Side chain swaps in a minibinder against a Nif11 domain

The surface this binder covered was a stretch of helices and connecting loops on a Nif11 domain-containing protein from Synechococcales. It had basic residues at one end, acidic residues toward the other, and aromatic and aliphatic side chains in between. The 85-residue minibinder lay across it using its first two helices.

Target sequence: MSQANLDRFLQEARTNTSLSDRMKEVRSHDELIKLAAEHGHELSKPTVMRHHFHRLAGMSDNELADLGHDVFDRNFSDVFIGSFI

Starting binder: SSAREREIIDFATFMAEQMVEYAKRSSPGDFELLEAVVGRYTRSHAKKQGFSKKEKRLAAKAFKRVGKELGKESAVAKAVEAVLQ

Co-folded model of the target and the binder:
Amino acid sequence: MSQANLDRFLQEARTNTSLSDRMKEVRSHDELIKLAAEHGHELSKPTVMRHHFHRLAGMSDNELADLGHDVFDRNFSDVFIGSFI
Amino acid sequence: SSAREREIIDFATFMAEQMVEYAKRSSPGDFELLEAVVGRYTRSHAKKQGFSKKEKRLAAKAFKRVGKELGKESAVAKAVEAVLQ
């Protein structure tokens, strides 16, 4: 699975309201992969996890501390797409 | 107390499962990124939540249990160090 598949998925998520709304409910990397497959994007778990953790690595310690154990679940959509909250 | 301890165990269990799964499917460099992020998050989260010494040991025990059960004890070692600091 490649970064290009992930980039295409994210590009669709920015413009497809139904998809972006579904992403707000994603609670795991497995759920994201299933959702992406439903929209025709095949993502591997290592690629998804690598992207997610790169987004988190860009956050300060204070920002990380404010996330509950949800850092991998509830705030996922905003962190994963690239908005910082 | 038991509700808070359950939350601590759930936190550590979730994080450890993600680390082990990623260790099985990632390059060494990608796994180093995960280790760094999880370490920073684990320590910052424990500090913000005010984990007692007992609670830090509870989290470390859960990390170790998951690593042992899933056959990848080395994958969680940095998270154990981070929570015990």

Nothing here was measured: the structures were predicted, and every effect on binding reflects how a model judged the interface. Each candidate was built on the current lead and compared with it, beginning with the starting binder.

The model estimated that Asp30Ser diminished binding. Asp30, on the binder's second helix, had rested against target Arg50 and formed a salt bridge with it. With serine there, the binder could not be placed reliably, plausibly because a hydroxyl cannot replace that charge pairing.

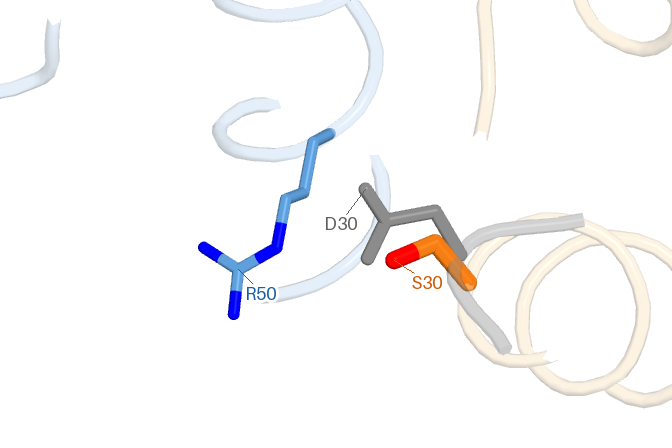
Asp30Ser laid onto the earlier design's pose near target Arg50, with the old side chain gray, the new one orange and target residues blue. In every panel, a dashed line is a polar contact in that particular model; a bond that most other predictions lack is treated as absent in the text.

The binder bearing Asp30Tyr was predicted to engage the target less tightly than the current lead. An aromatic ring can stack against arginine, but this swap gave up the charge facing target Arg50, and no dependable binding arrangement emerged.

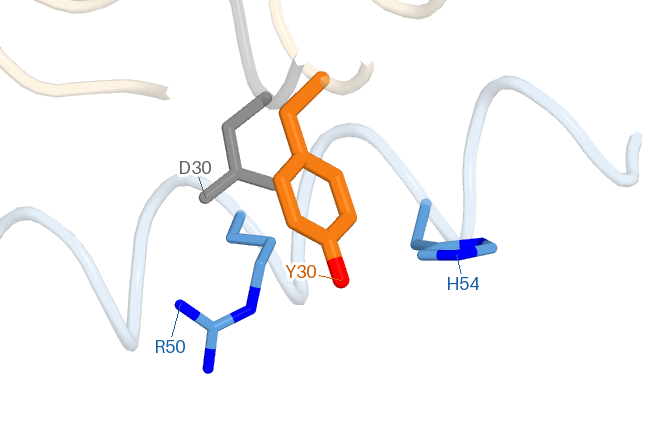
Asp30Tyr with target Arg50 and His54.

Next came Arg40Asn, and the computed verdict was a loss. From the second helix, Arg40 had hydrogen bonded to the backbone of target Ala57 and Met59, paired with Asp61 and leaned on Leu64. Asparagine is neutral and probably too short to span those partners, and the modelled complex became uncertain.

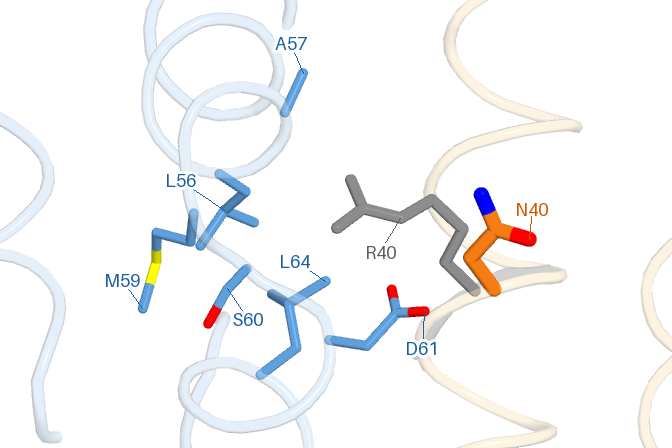
Arg40Asn laid onto the earlier design's pose, with target Ala57, Met59, Asp61 and Leu64.

I'd call Asp30Thr a predicted loser for binding. Threonine could not form the salt bridge to target Arg50 either, and the binder's position was again unresolved. Its branched side chain also suits helices poorly, but the missing charge was the common thread at this position.

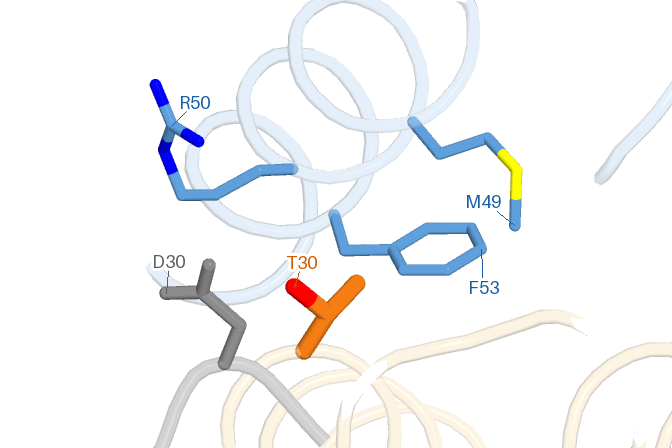
Asp30Thr with target Met49, Arg50 and Phe53.

By the model's estimate, Arg25Val boosted binding greatly. Arg25, at the end of the first helix, had touched target Pro46 while holding its positive charge close to target Lys45. Valine lay against target Met49 instead, and I suspect relief from the repulsion drove the gain. Binder Phe14, Gln18 and Val37 also picked up contacts with target Asp70, Asp73 and Leu64, respectively, although binder Tyr41 lost a backbone hydrogen bond to target Gly68. This candidate became the current lead.

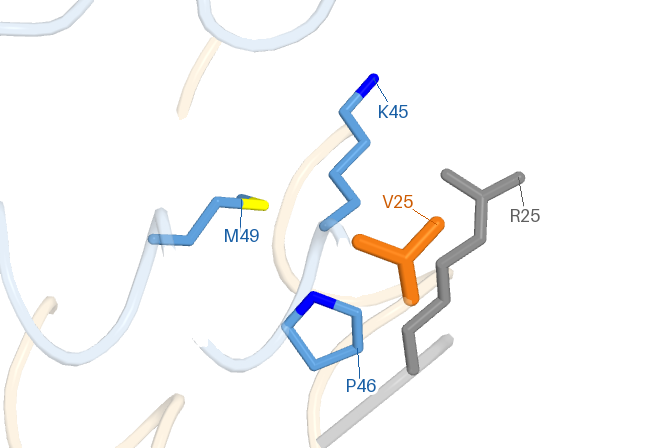
Arg25Val with target Lys45, Pro46 and Met49.

With His45Ile, the binder was expected to hold the target less tightly than the current lead. His45, on the second helix, had no consistent partner, whereas isoleucine reached target Gly68. However, the binder shifted, its Phe14 leaving target His69 and Asp70 and its Gln18 leaving target Asp73. Those losses apparently outweighed the gains, which included a salt bridge from binder Glu21 to target Lys45.

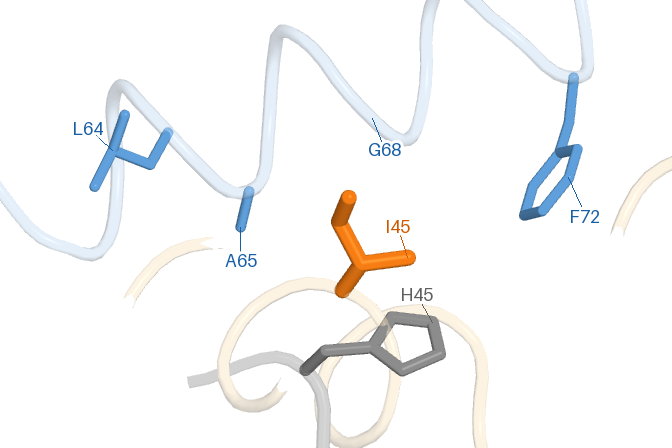
His45Ile with target Leu64, Ala65, Gly68 and Phe72.

For Leu33Pro, the predicted verdict was a heavy loss. Leu33 had nestled against target Phe53 and His54, and with proline the model found no convincing complex. Proline lacks the backbone amide hydrogen that a helix needs, so it probably distorted the second helix as well as removing a hydrophobic contact.

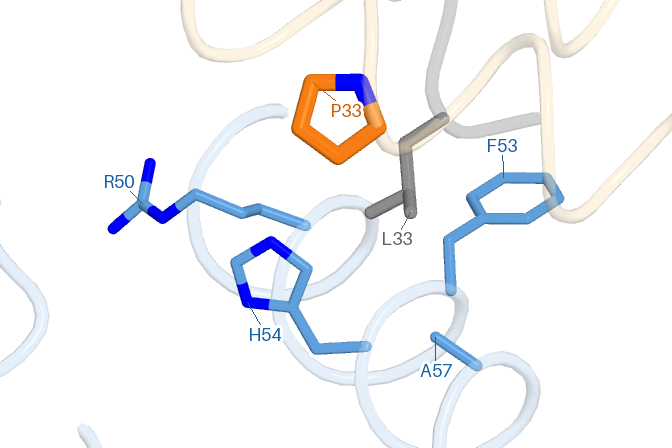
Leu33Pro with target Arg50, Phe53, His54 and Ala57.

I'd rate Ser26Leu a winner for modelled binding. Ser26, in the loop between the first two helices, had made no lasting contact with the target. Leucine reached target Met49 and Phe53, both greasy side chains that suit a nonpolar neighbour. The swap joined Arg25Val in the current lead.

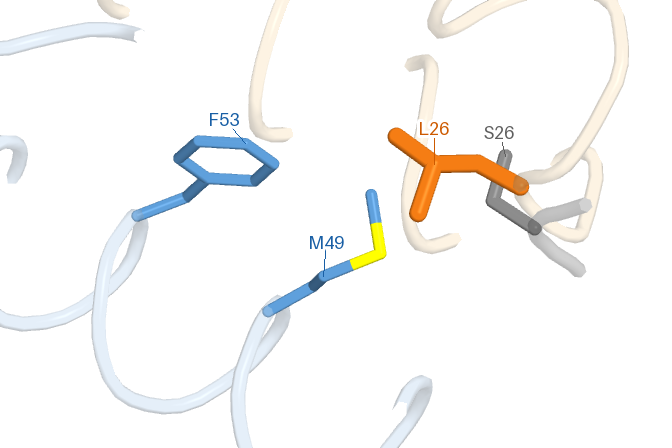
Ser26Leu with target Met49 and Phe53.

The model estimated that Asp30Gln cut binding sharply. The salt bridge to target Arg50 disappeared, and glutamine only grazed Arg50 and Phe53. Farther off, binder Tyr22 lost its hydrogen bond to the backbone of target Phe72, among other rearrangements. As with serine, tyrosine and threonine, polarity seemed no substitute for negative charge.

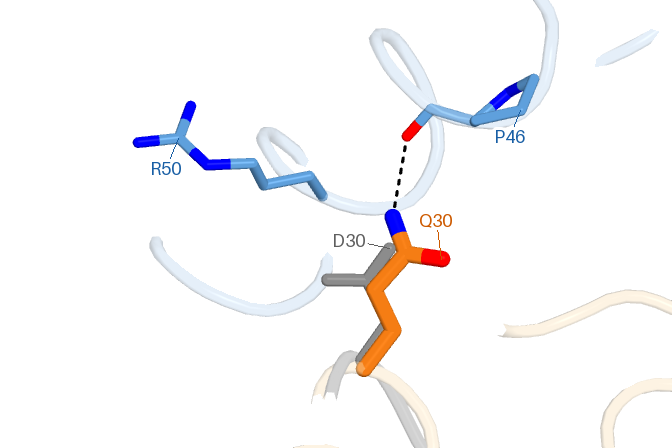
Asp30Gln with target Pro46 and Arg50.

The binder carrying Tyr41Lys was predicted to grip far less tightly than the current lead. Tyr41, on the second helix, had fitted against target Leu64, His69 and Phe72 and hydrogen bonded to the backbone of Leu67 and His69. Lysine bonded to the backbone of target Leu64 and Leu67 and touched Leu64 and Val71, but let go of His69 and Phe72. Binder Met15 lost target Phe72 too. A flexible, charged chain was presumably a poor replacement for a broad ring.

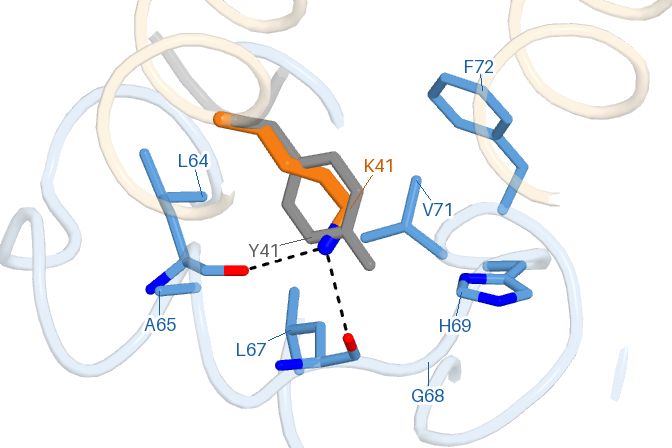
Tyr41Lys with target Leu64, Leu67, His69, Val71 and Phe72.

Ala3Pro and Ser44Leu were assessed together, and the computed verdict was a gain. Position 3, near the start of the first helix, had no regular target contact either way. On the second helix, Ser44 had only brushed target Asp61 and Ala65, while leucine settled against Asp61 and Leu64. Binder Val25 also gained target Pro46. The added packing is a tempting explanation, but neither swap was tried alone. Both went into the current lead.

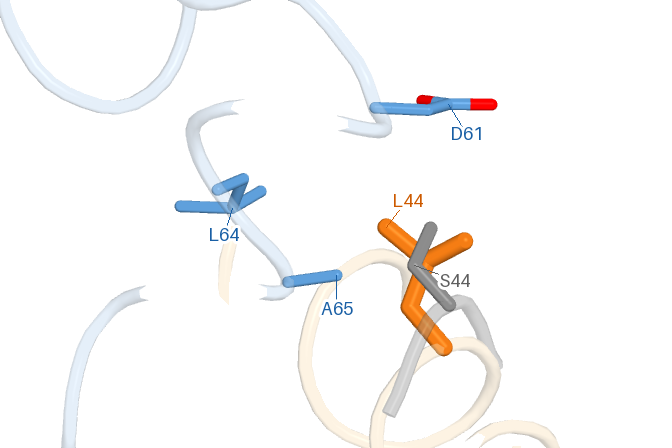
Ser44Leu with target Asp61, Leu64 and Ala65.

I'd call the pair Leu34Tyr and Val37Met a big loser in the predictions. Both sat on the second helix. Tyrosine kept leucine's contacts with target Phe53 and Phe72, and methionine added target Leu64 and Phe72 to valine's Leu56 and Ala57. Meanwhile, binder Gln18 and Val25 lost target Asp73 and Pro46, respectively. Extra bulk in the middle may have pried the first helix away, though the blame cannot be assigned to either swap.

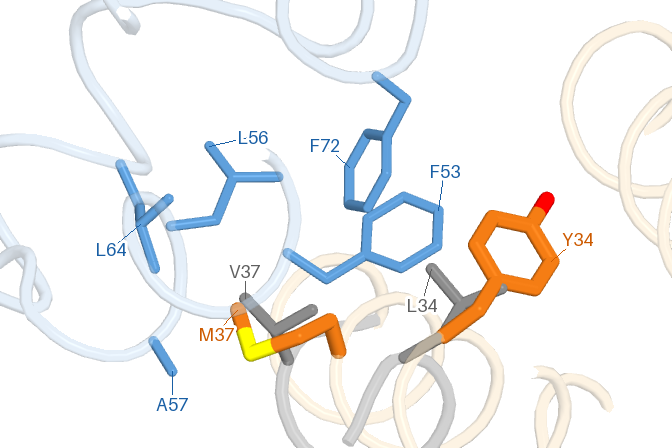
Leu34Tyr and Val37Met with target Phe53, Leu56, Ala57, Leu64 and Phe72.

In the model's estimate, Leu26Tyr weakened binding severely. Tyrosine kept the loop's contacts with target Met49 and Phe53, added Pro46, and hydrogen bonded to the backbone of Met49 and Arg50, so the local contacts did not explain the result. Elsewhere, binder Tyr22 lost target His29 and binder Gln18 lost target Asp73, which may mean that the larger ring was accommodated at the first helix's expense.

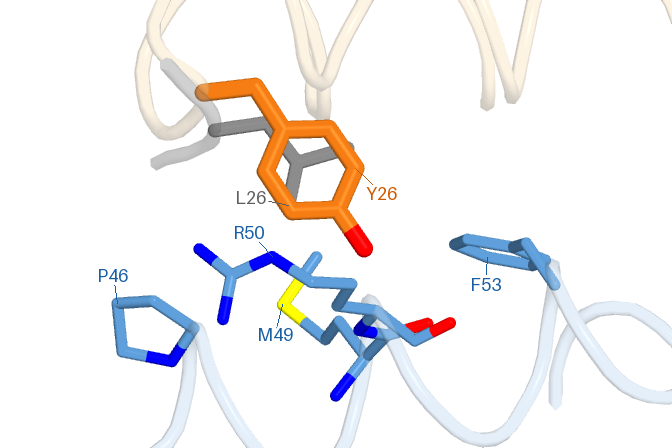
Leu26Tyr with target Pro46, Met49, Arg50 and Phe53.

The binder bearing Lys48Leu was computed to engage much less tightly than the current lead. Lys48, late in the second helix, had formed a salt bridge with target Asp66 while touching Ala65 and hydrogen bonding to its backbone. Leucine kept only the nonpolar contact with Ala65, suggesting that this acidic edge needed the charged amino group.

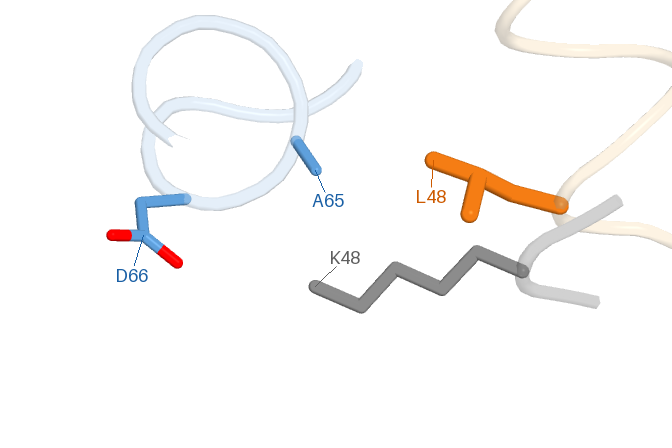
Lys48Leu with target Ala65 and Asp66.

On Lys61Glu, the predicted verdict was neutral. This binder position lay on the third helix, where neither side chain kept any contact with the target, which probably explains why reversing the charge mattered so little. The swap was not kept.

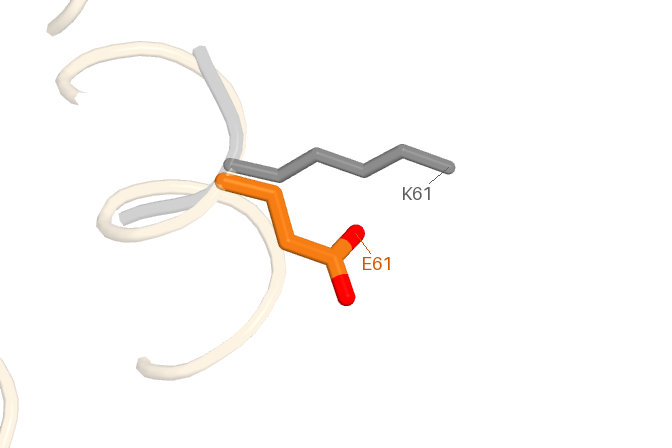
Lys61Glu, with no target residue close enough to be drawn.

I'd call Val25Ala about neutral for predicted binding. Valine had by now been touching target Lys45, Pro46 and Met49, and alanine retained only Met49. That suggests the earlier gain at this position owed more to removing arginine than to valine's own packing. The current lead kept valine.

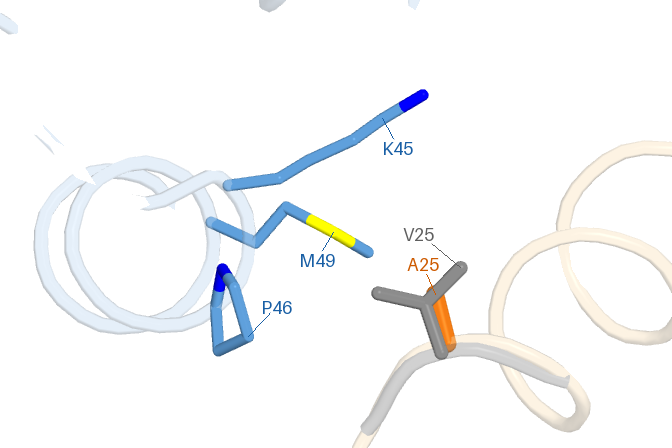
Val25Ala with target Lys45, Pro46 and Met49.

The model estimated that Leu26Ala combined with Tyr41Val greatly diminished binding. Alanine no longer reached target Met49 or Phe53 from the loop. Valine touched target Leu64 and Gly68 but lacked tyrosine's contacts with His69 and Phe72 and its hydrogen bonds to the target backbone. Both sites lost coverage, so either swap or both could have been responsible.

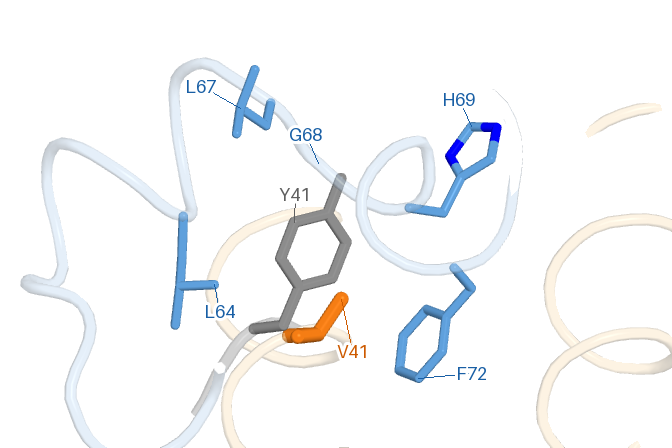
Tyr41Val with target Leu64, Leu67, Gly68, His69 and Phe72.

With Arg40Leu, the binder was predicted to hold on far less tightly than the current lead. Leucine could supply neither arginine's salt bridge to target Asp61 nor its hydrogen bonds to the backbone of Ala57 and Met59, and no trustworthy placement remained. Together with the asparagine result, this pointed to a need for a long, positively charged hydrogen bond donor.

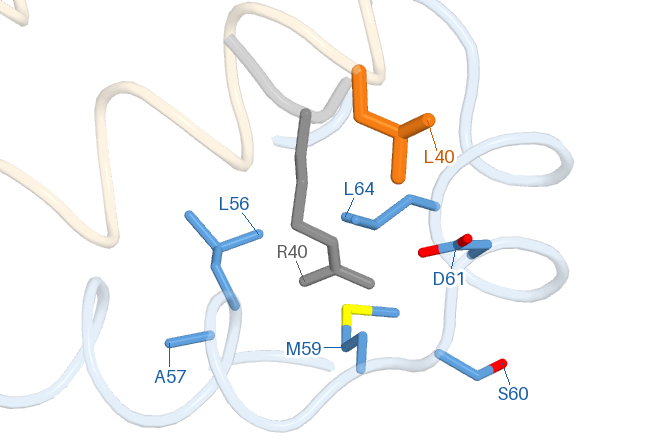
Arg40Leu with target Ala57, Met59, Asp61 and Leu64.

The best design overall carried Ala3Pro, Arg25Val, Ser26Leu and Ser44Leu. Its predicted binding was far better than that of the starting binder, and its interface was modelled with confidence.

Final binder: SSPREREIIDFATFMAEQMVEYAKVLSPGDFELLEAVVGRYTRLHAKKQGFSKKEKRLAAKAFKRVGKELGKESAVAKAVEAVLQ

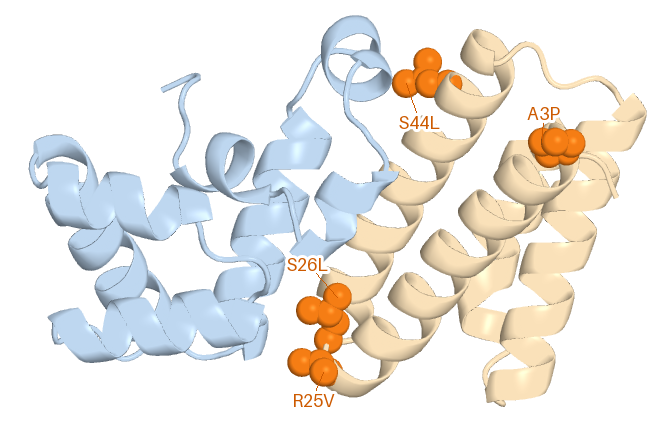
The whole final complex, with the target pale blue, the binder pale orange and the side chains that differ from the start as orange spheres.

Against this target, the predictions favored three charged anchors along the binder's second helix: Asp30 facing target Arg50, Arg40 spanning target Asp61 and the nearby backbone, and Lys48 facing target Asp66. Between them, they favored nonpolar side chains of moderate size at binder positions 33, 34 and 37, over target Phe53, Leu56, Ala57 and Phe72. Binder position 41 did best with tyrosine, which offered both a ring and hydrogen bonding. At the basic end of the site, the preference was for a small, uncharged residue at binder position 25 and a leucine at 26 covering target Met49 and Phe53. Binder Leu44 beside target Leu64 also looked useful, though it was only seen together with Pro3.

The changes to avoid, by the same predictions, were neutralizing any of the anchors, placing a positive charge beside target Lys45, and putting proline within the second helix. Added bulk at binder position 26 beyond leucine, or at 34 and 37 together, also fared badly, as did isoleucine at 45. Each of those made new local contacts while the first helix lost others, so a swap is best judged by what happens across the whole interface.